The target is the energy transducer TonB from an Acidobacteriota bacterium.

Target sequence: MKWHQESNTLSVVKFIAPLYPPIAAAARIEGNVIVELVIDSEGKVNSGSAVEGPILLRKASEEAAMRWEFSKSPRQVKERKSRLTFRYILIQPNSGKQDVKPVFKAPSLVEIRYALQEVQI

Starting minibinder: QNRISAKDKLKELKRAMIELPKYYIKLRKESPKQEKELRKVVRIARRNLMKQREEVLKLIAAAQ

Modelled complex:
């Protein structure tokens, strides 16, 4: 019966938020990109492939995901799979939201924010 | 204060409209089996850019 420490469960050790792709931000493209990862026993990402999400956001998400680091496998499992969600959000200038920095939302979501500019005449 | 002049915004939108078809060609080469979805997203992106341009032009006209 399994009180096993979840020692085979992947924990994020280091995350990287991609830059919001400029063409996507300019075109007001938002959305969630889901990236499937293959992670080795040392916590290194060996591959990352976007399986869902807007195409204009996928490449940035995959490149960032390859730079993430995960916990080591205490059982030395050579191939572990996980999914990351990259949520891209545009922040309106008058929204009252003050935090435009990327936000990590455990266990496997990072929110990438882009502050839209107020147009002045 | 995250502000941009209307003139600079129009320049930004024009640049994005020029770059969008270049980006489409690049992505089509990288992901040829997803061409249909890519065309849909690029069409939406172009429409959004044009809509933003029209809104900025309205702001300029209203200020005169």
């Amino acid at each position: 019966m399994k009180w096993h420490q979840e020692s085979n469960t992947l924990s994020v050790v280091k995350f990287i938020a991609p830059l919001y792709p400029p063409i996507a931000a300019a075109a007001r493209i938002e959305g969630n990109v889901i990236v499937e990862l293959v992670i080795d026993s040392e916590g290194k990402v060996n591959s990352g492939s976007a399986v869902e999400g807007p195409i204009l956001l996928r490449k940035a998400s995959e490149e960032a995901a390859m730079r993430w680091e995960f916990s080591k496998s205490p059982r030395q499992v050579k191939e572990r799979k996980s999914r990351l969600t990259f949520r891209y959000i545009l922040i309106q200038p008058n929204s009252g939201k003050q935090d435009v920095k990327p936000v990590f939302k455990a266990p496997s979501l990072v929110e990438i924010r882009y502050a839209l500019q107020e147009v002045q005449i | 204060q995250n502000r941009i002049s209307a003139k600079d915004k129009l320049k930004e939108l024009k640049r994005a409209m020029i770059e969008l078809p270049k980006y489409y060609i690049k992505l089509r080469k990288e992901s040829p089996k997803q061409e249909k979805e890519l065309r849909k997203v690029v069409r939406i992106a172009r429409r959004n850019l044009m809509k933003q341009r029209e809104e900025v032009l309205k702001l300029i006209a209203a200020a005169q």

Every structure and outcome here comes from computation, and no affinity was measured.

The first step combined R3H, E12N, V41Y and L49D, and was predicted to leave a far poorer binder than the start. The variant could not be placed reliably on the target. In the starting binder, Val41 had rested against target Leu56, and Leu49 against target Ala26 and Ala27. A bulky ring or a charge could have upset these nonpolar contacts, but no single swap could be blamed.

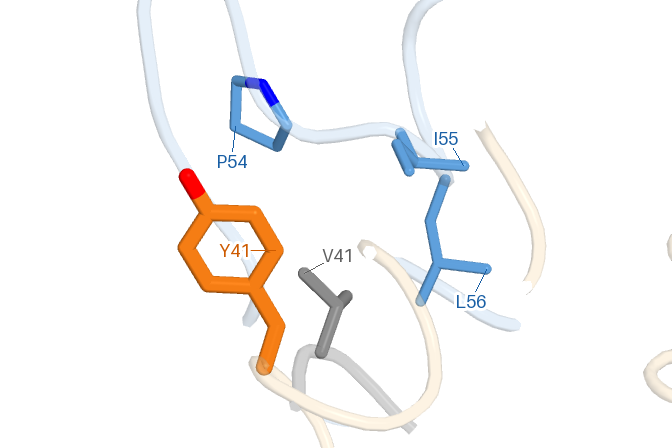
V41Y laid onto the earlier pose near target Pro54, Ile55 and Leu56, with the old side chain gray, the new one orange and target residues blue. Throughout, dashed lines are the polar contacts of just the one model drawn; the text goes by what most predictions agree on, which may be fewer bonds.

Under A45V, in the binder's second helix, predicted affinity held about steady. Alanine had only grazed target Ala27, Ile29 and Leu56, while valine settled against Ala27. Binder Asn48 and Leu49 each gave up an interaction with that same alanine, so the extra bulk seemed to trade one contact for another.

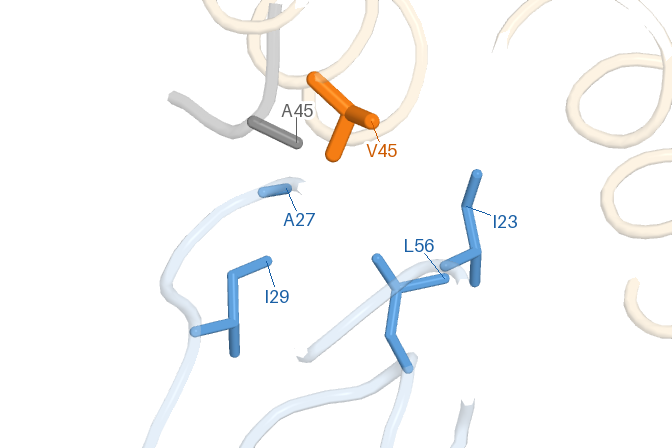
A45V with target Ile23, Ala27, Ile29 and Leu56.

With N2D, the binder likely ranked alongside the start. Asn2, in the binder's short strand, had hydrogen-bonded to the backbone of target Ala115 and leaned on Gln117. Aspartate lost both but kept the backbone pairing with target Glu118, suggesting that the main chain mattered most here.

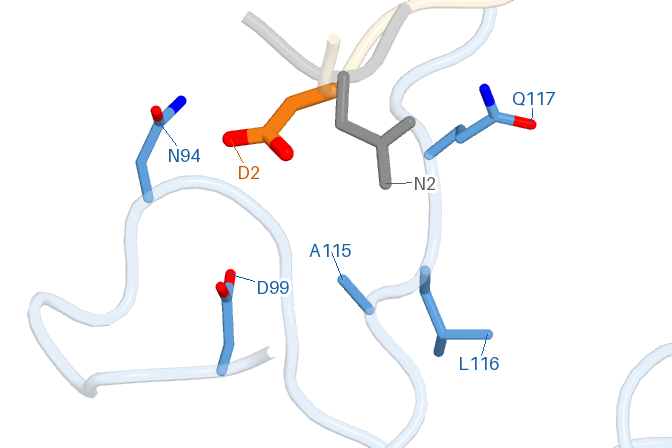
N2D with target Ala115, Leu116 and Gln117.

When R3S, I4Y, L49Q and L59V were applied together, modelled binding fell sharply, and no dependable pose emerged. All these positions had touched the target, with binder Ile4 lying against target Gln117 and Val119, and binder Leu59 against Val119 and Ile121. Leu49 had again become polar, though the cause could not be separated out.

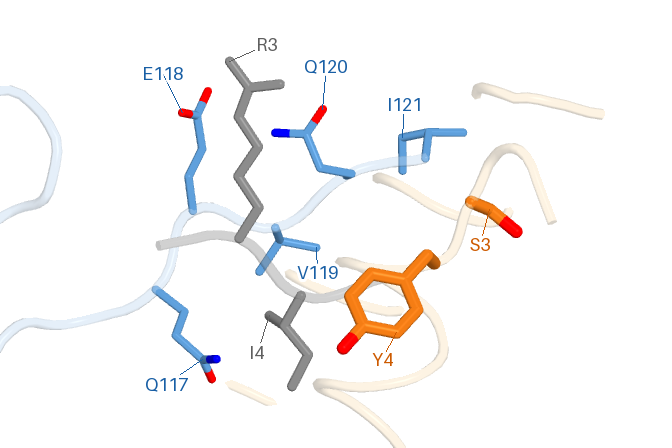
I4Y and R3S laid onto the earlier pose beside target Gln117 through Ile121.

Y23E, in the first helix, was predicted to make a better binder and gave the new best design so far. Tyrosine had covered target Ile23 and Leu56, whereas glutamate reached only Ile23. Elsewhere, binder Glu30 formed a salt bridge with target Lys59, and binder Ala45 moved against target Ile29. Removing the ring may have let the helices seat differently, and an acid may suit a target helix bearing Arg58 and Lys59.

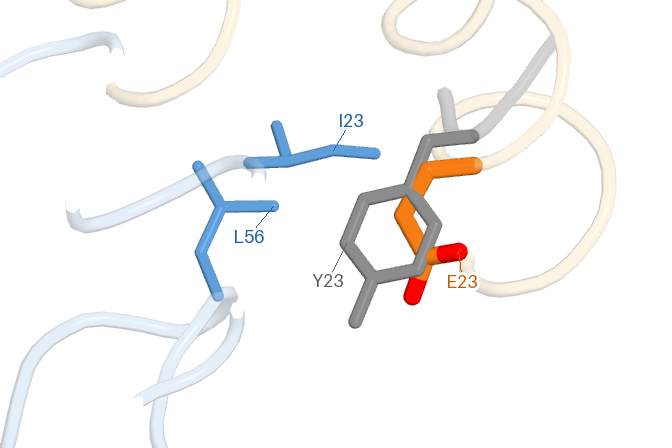
Y23E with target Ile23 and Leu56.

Under R3K, E12Q, R15D and I60A together, expected affinity went down from the best design so far. Lysine kept the arginine's contact with target Gln120, and the other positions had little or no hold on the target before or after. Binder Ala45 came away from target Ile29, but that loss could not be traced to one swap.

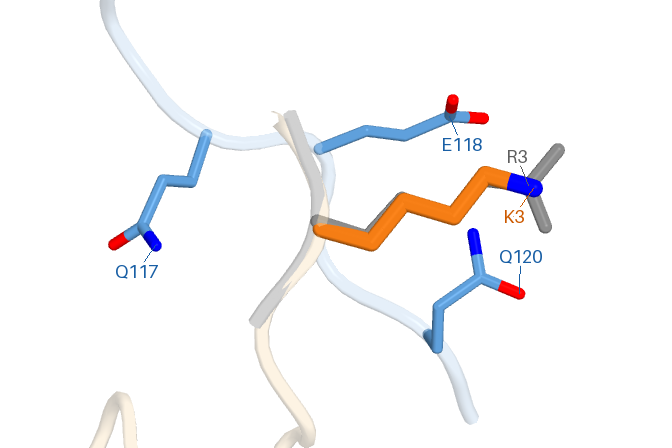
R3K with target Gln117, Glu118 and Gln120.

With S5T, the binder likely ranked below the best design so far. Serine and threonine alike only brushed target Val119 and Gln120, so the contacts did not explain it. Position 5 sits just before the first helix, where a branched side chain may have fitted less comfortably.

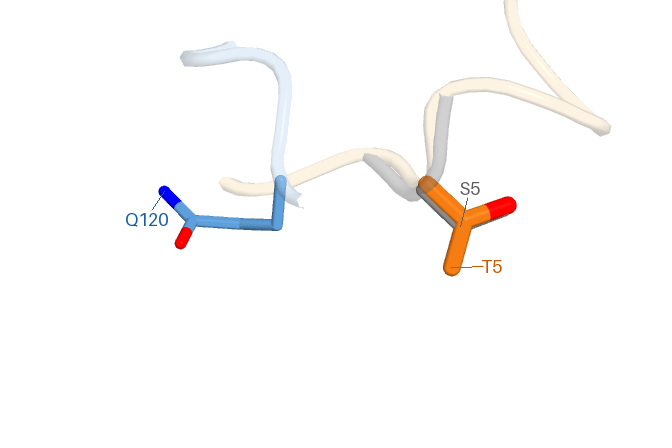
S5T with target Gln120.

When E12R was applied in the first helix, computed binding went down. Glutamate had skimmed target Ala26 and Gln117, and arginine made a hydrogen bond to Gln117, but the salt bridge from binder Glu30 to target Lys59 disappeared. The new bond may not have offset the cost of turning an acid into a base against a positively charged target.

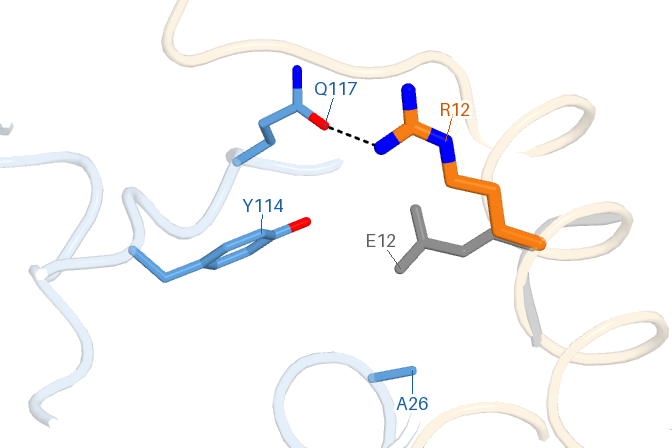
E12R with target Ala26, Tyr114 and Gln117.

P21E was predicted to improve the binder and was carried forward along with Y23E. Neither residue made lasting contact with the target. Proline interrupts a helix's backbone hydrogen bonds, so replacing it may have steadied the first helix, and the added negative charge may also have helped. Binder Val41 gained contact with target Ile29, while the Glu30 salt bridge was lost, suggesting that bridge was dispensable.

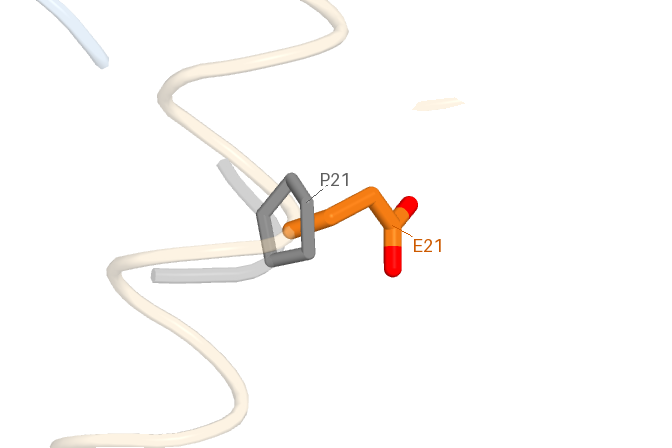
P21E, with no target residue close enough to be drawn.

Under N48T, in the second helix, predicted affinity dropped steeply. Asparagine had touched target Ala27 and hydrogen-bonded to its backbone. Threonine lay against Ala27 and Arg28 without that bond, probably being too short to make it. Farther along, binder Gln34 left target Ile55 and binder Glu37 lost its salt bridge to target Arg58, as though the helix had slipped.

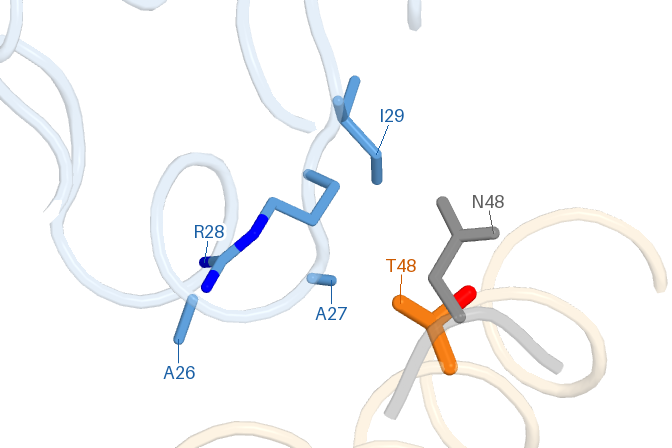
N48T with target Ala26, Ala27, Arg28 and Ile29.

With I44W, the binder likely ranked far below the best design so far. Isoleucine had only just reached target Ile29, while tryptophan pressed against both Arg28 and Ile29. Binder Val41 and Ala45 lost touch with Ile29, and Asn48 again lost its hydrogen bond. The large ring seemed to prop the second helix away from the target.

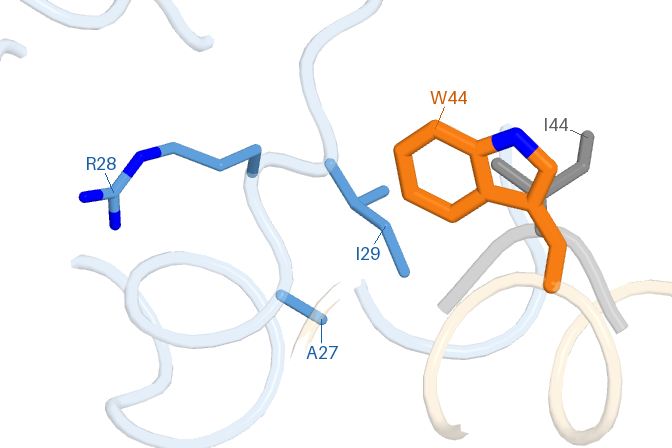
I44W with target Ala27, Arg28 and Ile29.

When N2R was applied, modelled binding stayed roughly flat. Like asparagine, arginine lay along target Gln117 and paired through its backbone with Glu118. This position had now tolerated either charge, as would fit a main-chain role.

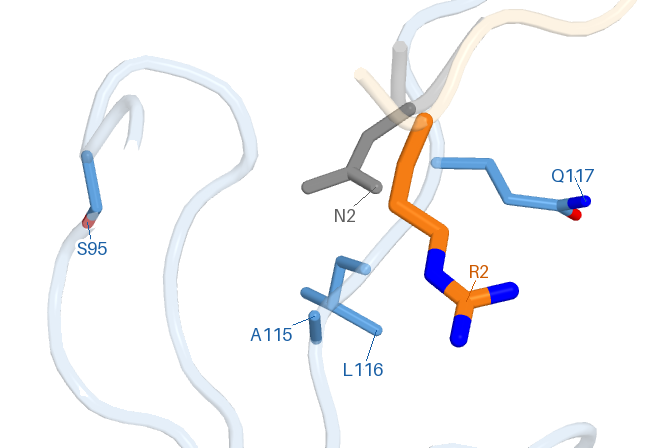
N2R with target Ser95, Ala115, Leu116 and Gln117.

R53M, in the second helix, was predicted to leave the binder essentially unchanged. Neither side chain engaged the target steadily, and a new contact between binder Val41 and target Ile55 brought no clear benefit.

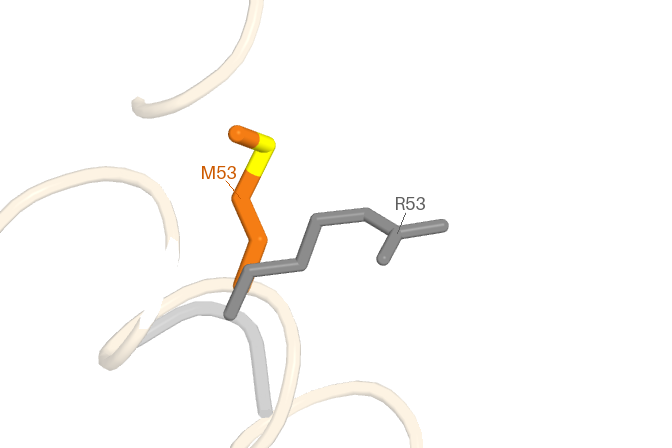
R53M, with no target residue near enough to be shown.

Under N2K, E23K, I44F and I60D together, expected affinity collapsed, and the model found no trustworthy arrangement for the complex. Binder Glu23, beside target Ile23, had its charge reversed, and position 44, near target Ile29, again received an aromatic ring. Both were plausible culprits given earlier steps, but neither swap was tested alone.

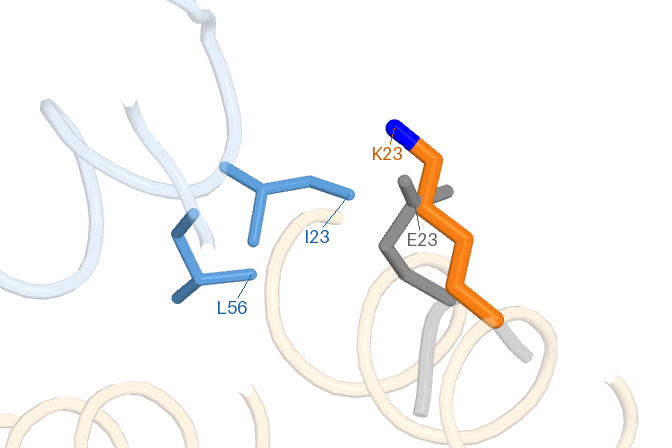
E23K laid onto the earlier pose near target Ile23 and Leu56.

With L27F, in the first helix, the binder likely ranked far beneath the best design so far. Leucine had sat lightly by target Ile55 and Leu56, and phenylalanine made firmer contact with Ile55. However, binder Glu23 lost target Ile23, binder Gln34 lost Ile55, and the bridge from binder Glu37 to target Arg58 broke. The ring probably crowded its neighbors out of position.

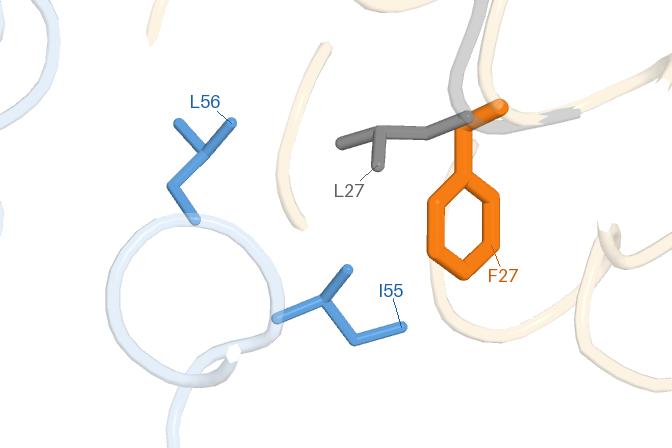
L27F with target Ile55 and Leu56.

When Q52G was applied in the second helix, computed binding went down. Glutamine had hydrogen-bonded to the backbone of target Ala26 and to Arg28, which it also lay against. Glycine kept none of this, and binder Ala45 parted from target Ile29. Glycine's flexibility may also have loosened the helix.

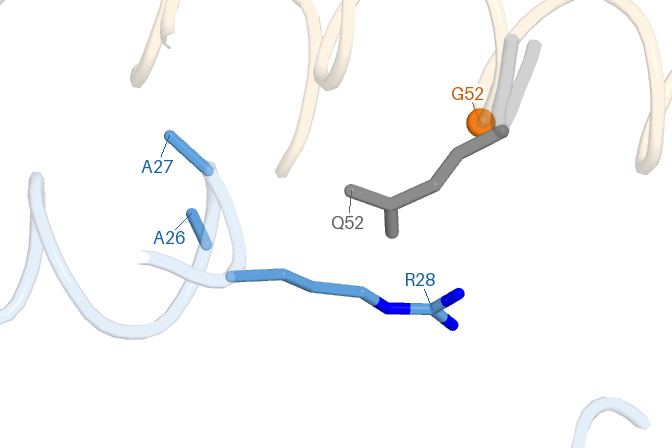
Q52G with target Ala26, Ala27 and Arg28.

N2R, I4V, E12Q and V41D together were predicted to yield a better binder, and all were kept. Binder Val41 had touched target Ile29 and Leu56, whereas aspartate lay against Ile55 and hydrogen-bonded to its backbone. Ile55 begins a helix, where free backbone NH groups often welcome an acid. Binder Val4 preserved the isoleucine's contacts, Arg2 kept the strand pairing, and Gln12 stayed marginal, while Lys9 gained a hydrogen bond to target Gln117. Asp41 offered an appealing explanation, but only N2R had been tried alone, with little effect.

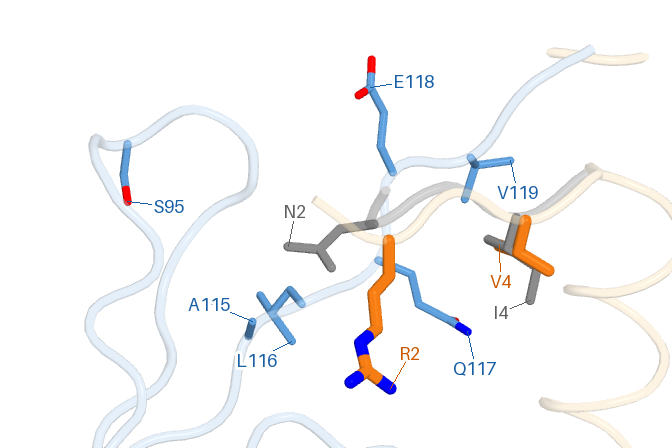
I4V and N2R with target Ala115 through Val119.

Under R3K, predicted affinity held about level with this new best design so far. Arg3, in the binder's strand, had formed a salt bridge with target Glu118 and rested on Gln120. Lysine kept only the Gln120 contact, so the bridge seemed to contribute little.

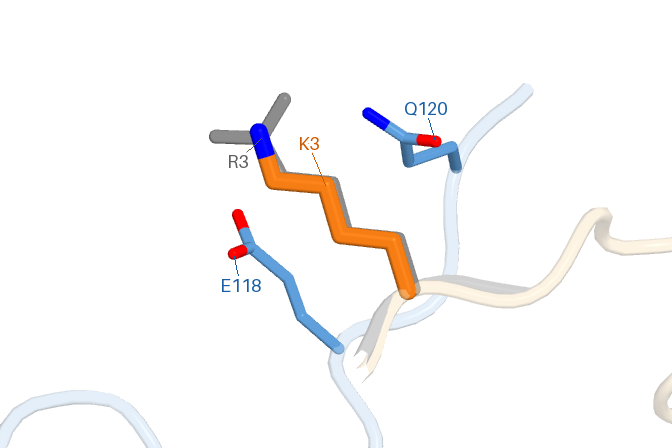
R3K with target Glu118 and Gln120.

With I44V, the binder likely ranked about even with the best design so far. Valine, like isoleucine, just grazed target Ile29. Trimming this side chain was tolerated where tryptophan had not been, consistent with limited room.

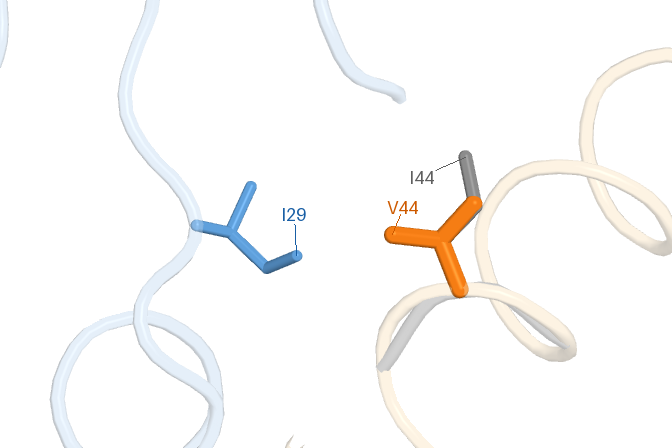
I44V with target Ile29.

The best design overall carried N2R, I4V, E12Q, P21E, Y23E and V41D. It was predicted to bind far better than the start, with a confidently modelled interface.

Final sequence: QRRVSAKDKLKQLKRAMIELEKEYIKLRKESPKQEKELRKDVRIARRNLMKQREEVLKLIAAAQ

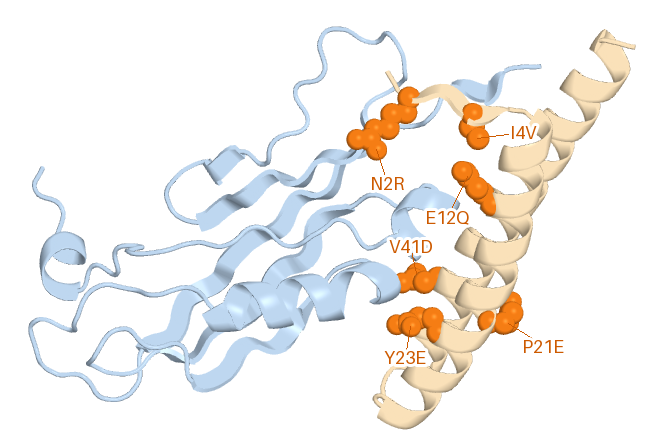
The final complex, with the target pale blue, the binder pale orange and the side chains that differ from the start as orange spheres.

For this target, the predictions favor a binder that pairs a short strand with target Glu118 through Gln120 and lays its helices across the patch around Ile23, Ala27, Ile29 and Ile55. In the strand, binder position 2 accepted varied side chains, position 3 took arginine or lysine, and position 4 held isoleucine or valine against target Val119. Serine was preferred to threonine at position 5.

Along the second helix, the predictions favor Asn48 and Gln52, whose amides reach the backbone of target Ala27 and Ala26. Between them, Leu49 supplied nonpolar contact and is best retained, although it was only ever changed in combination. The best design also placed binder Glu37 by target Arg58 and binder Asp41 at the start of the Ile55 helix. In the first helix, glutamate was favored over proline at 21 and over tyrosine at 23.

The predictions argue against aromatic bulk at binder positions 27 and 44, arginine at 12, and shortening the amide side chains at 48 and 52. An added contact was a poor bargain when it displaced the ones around it.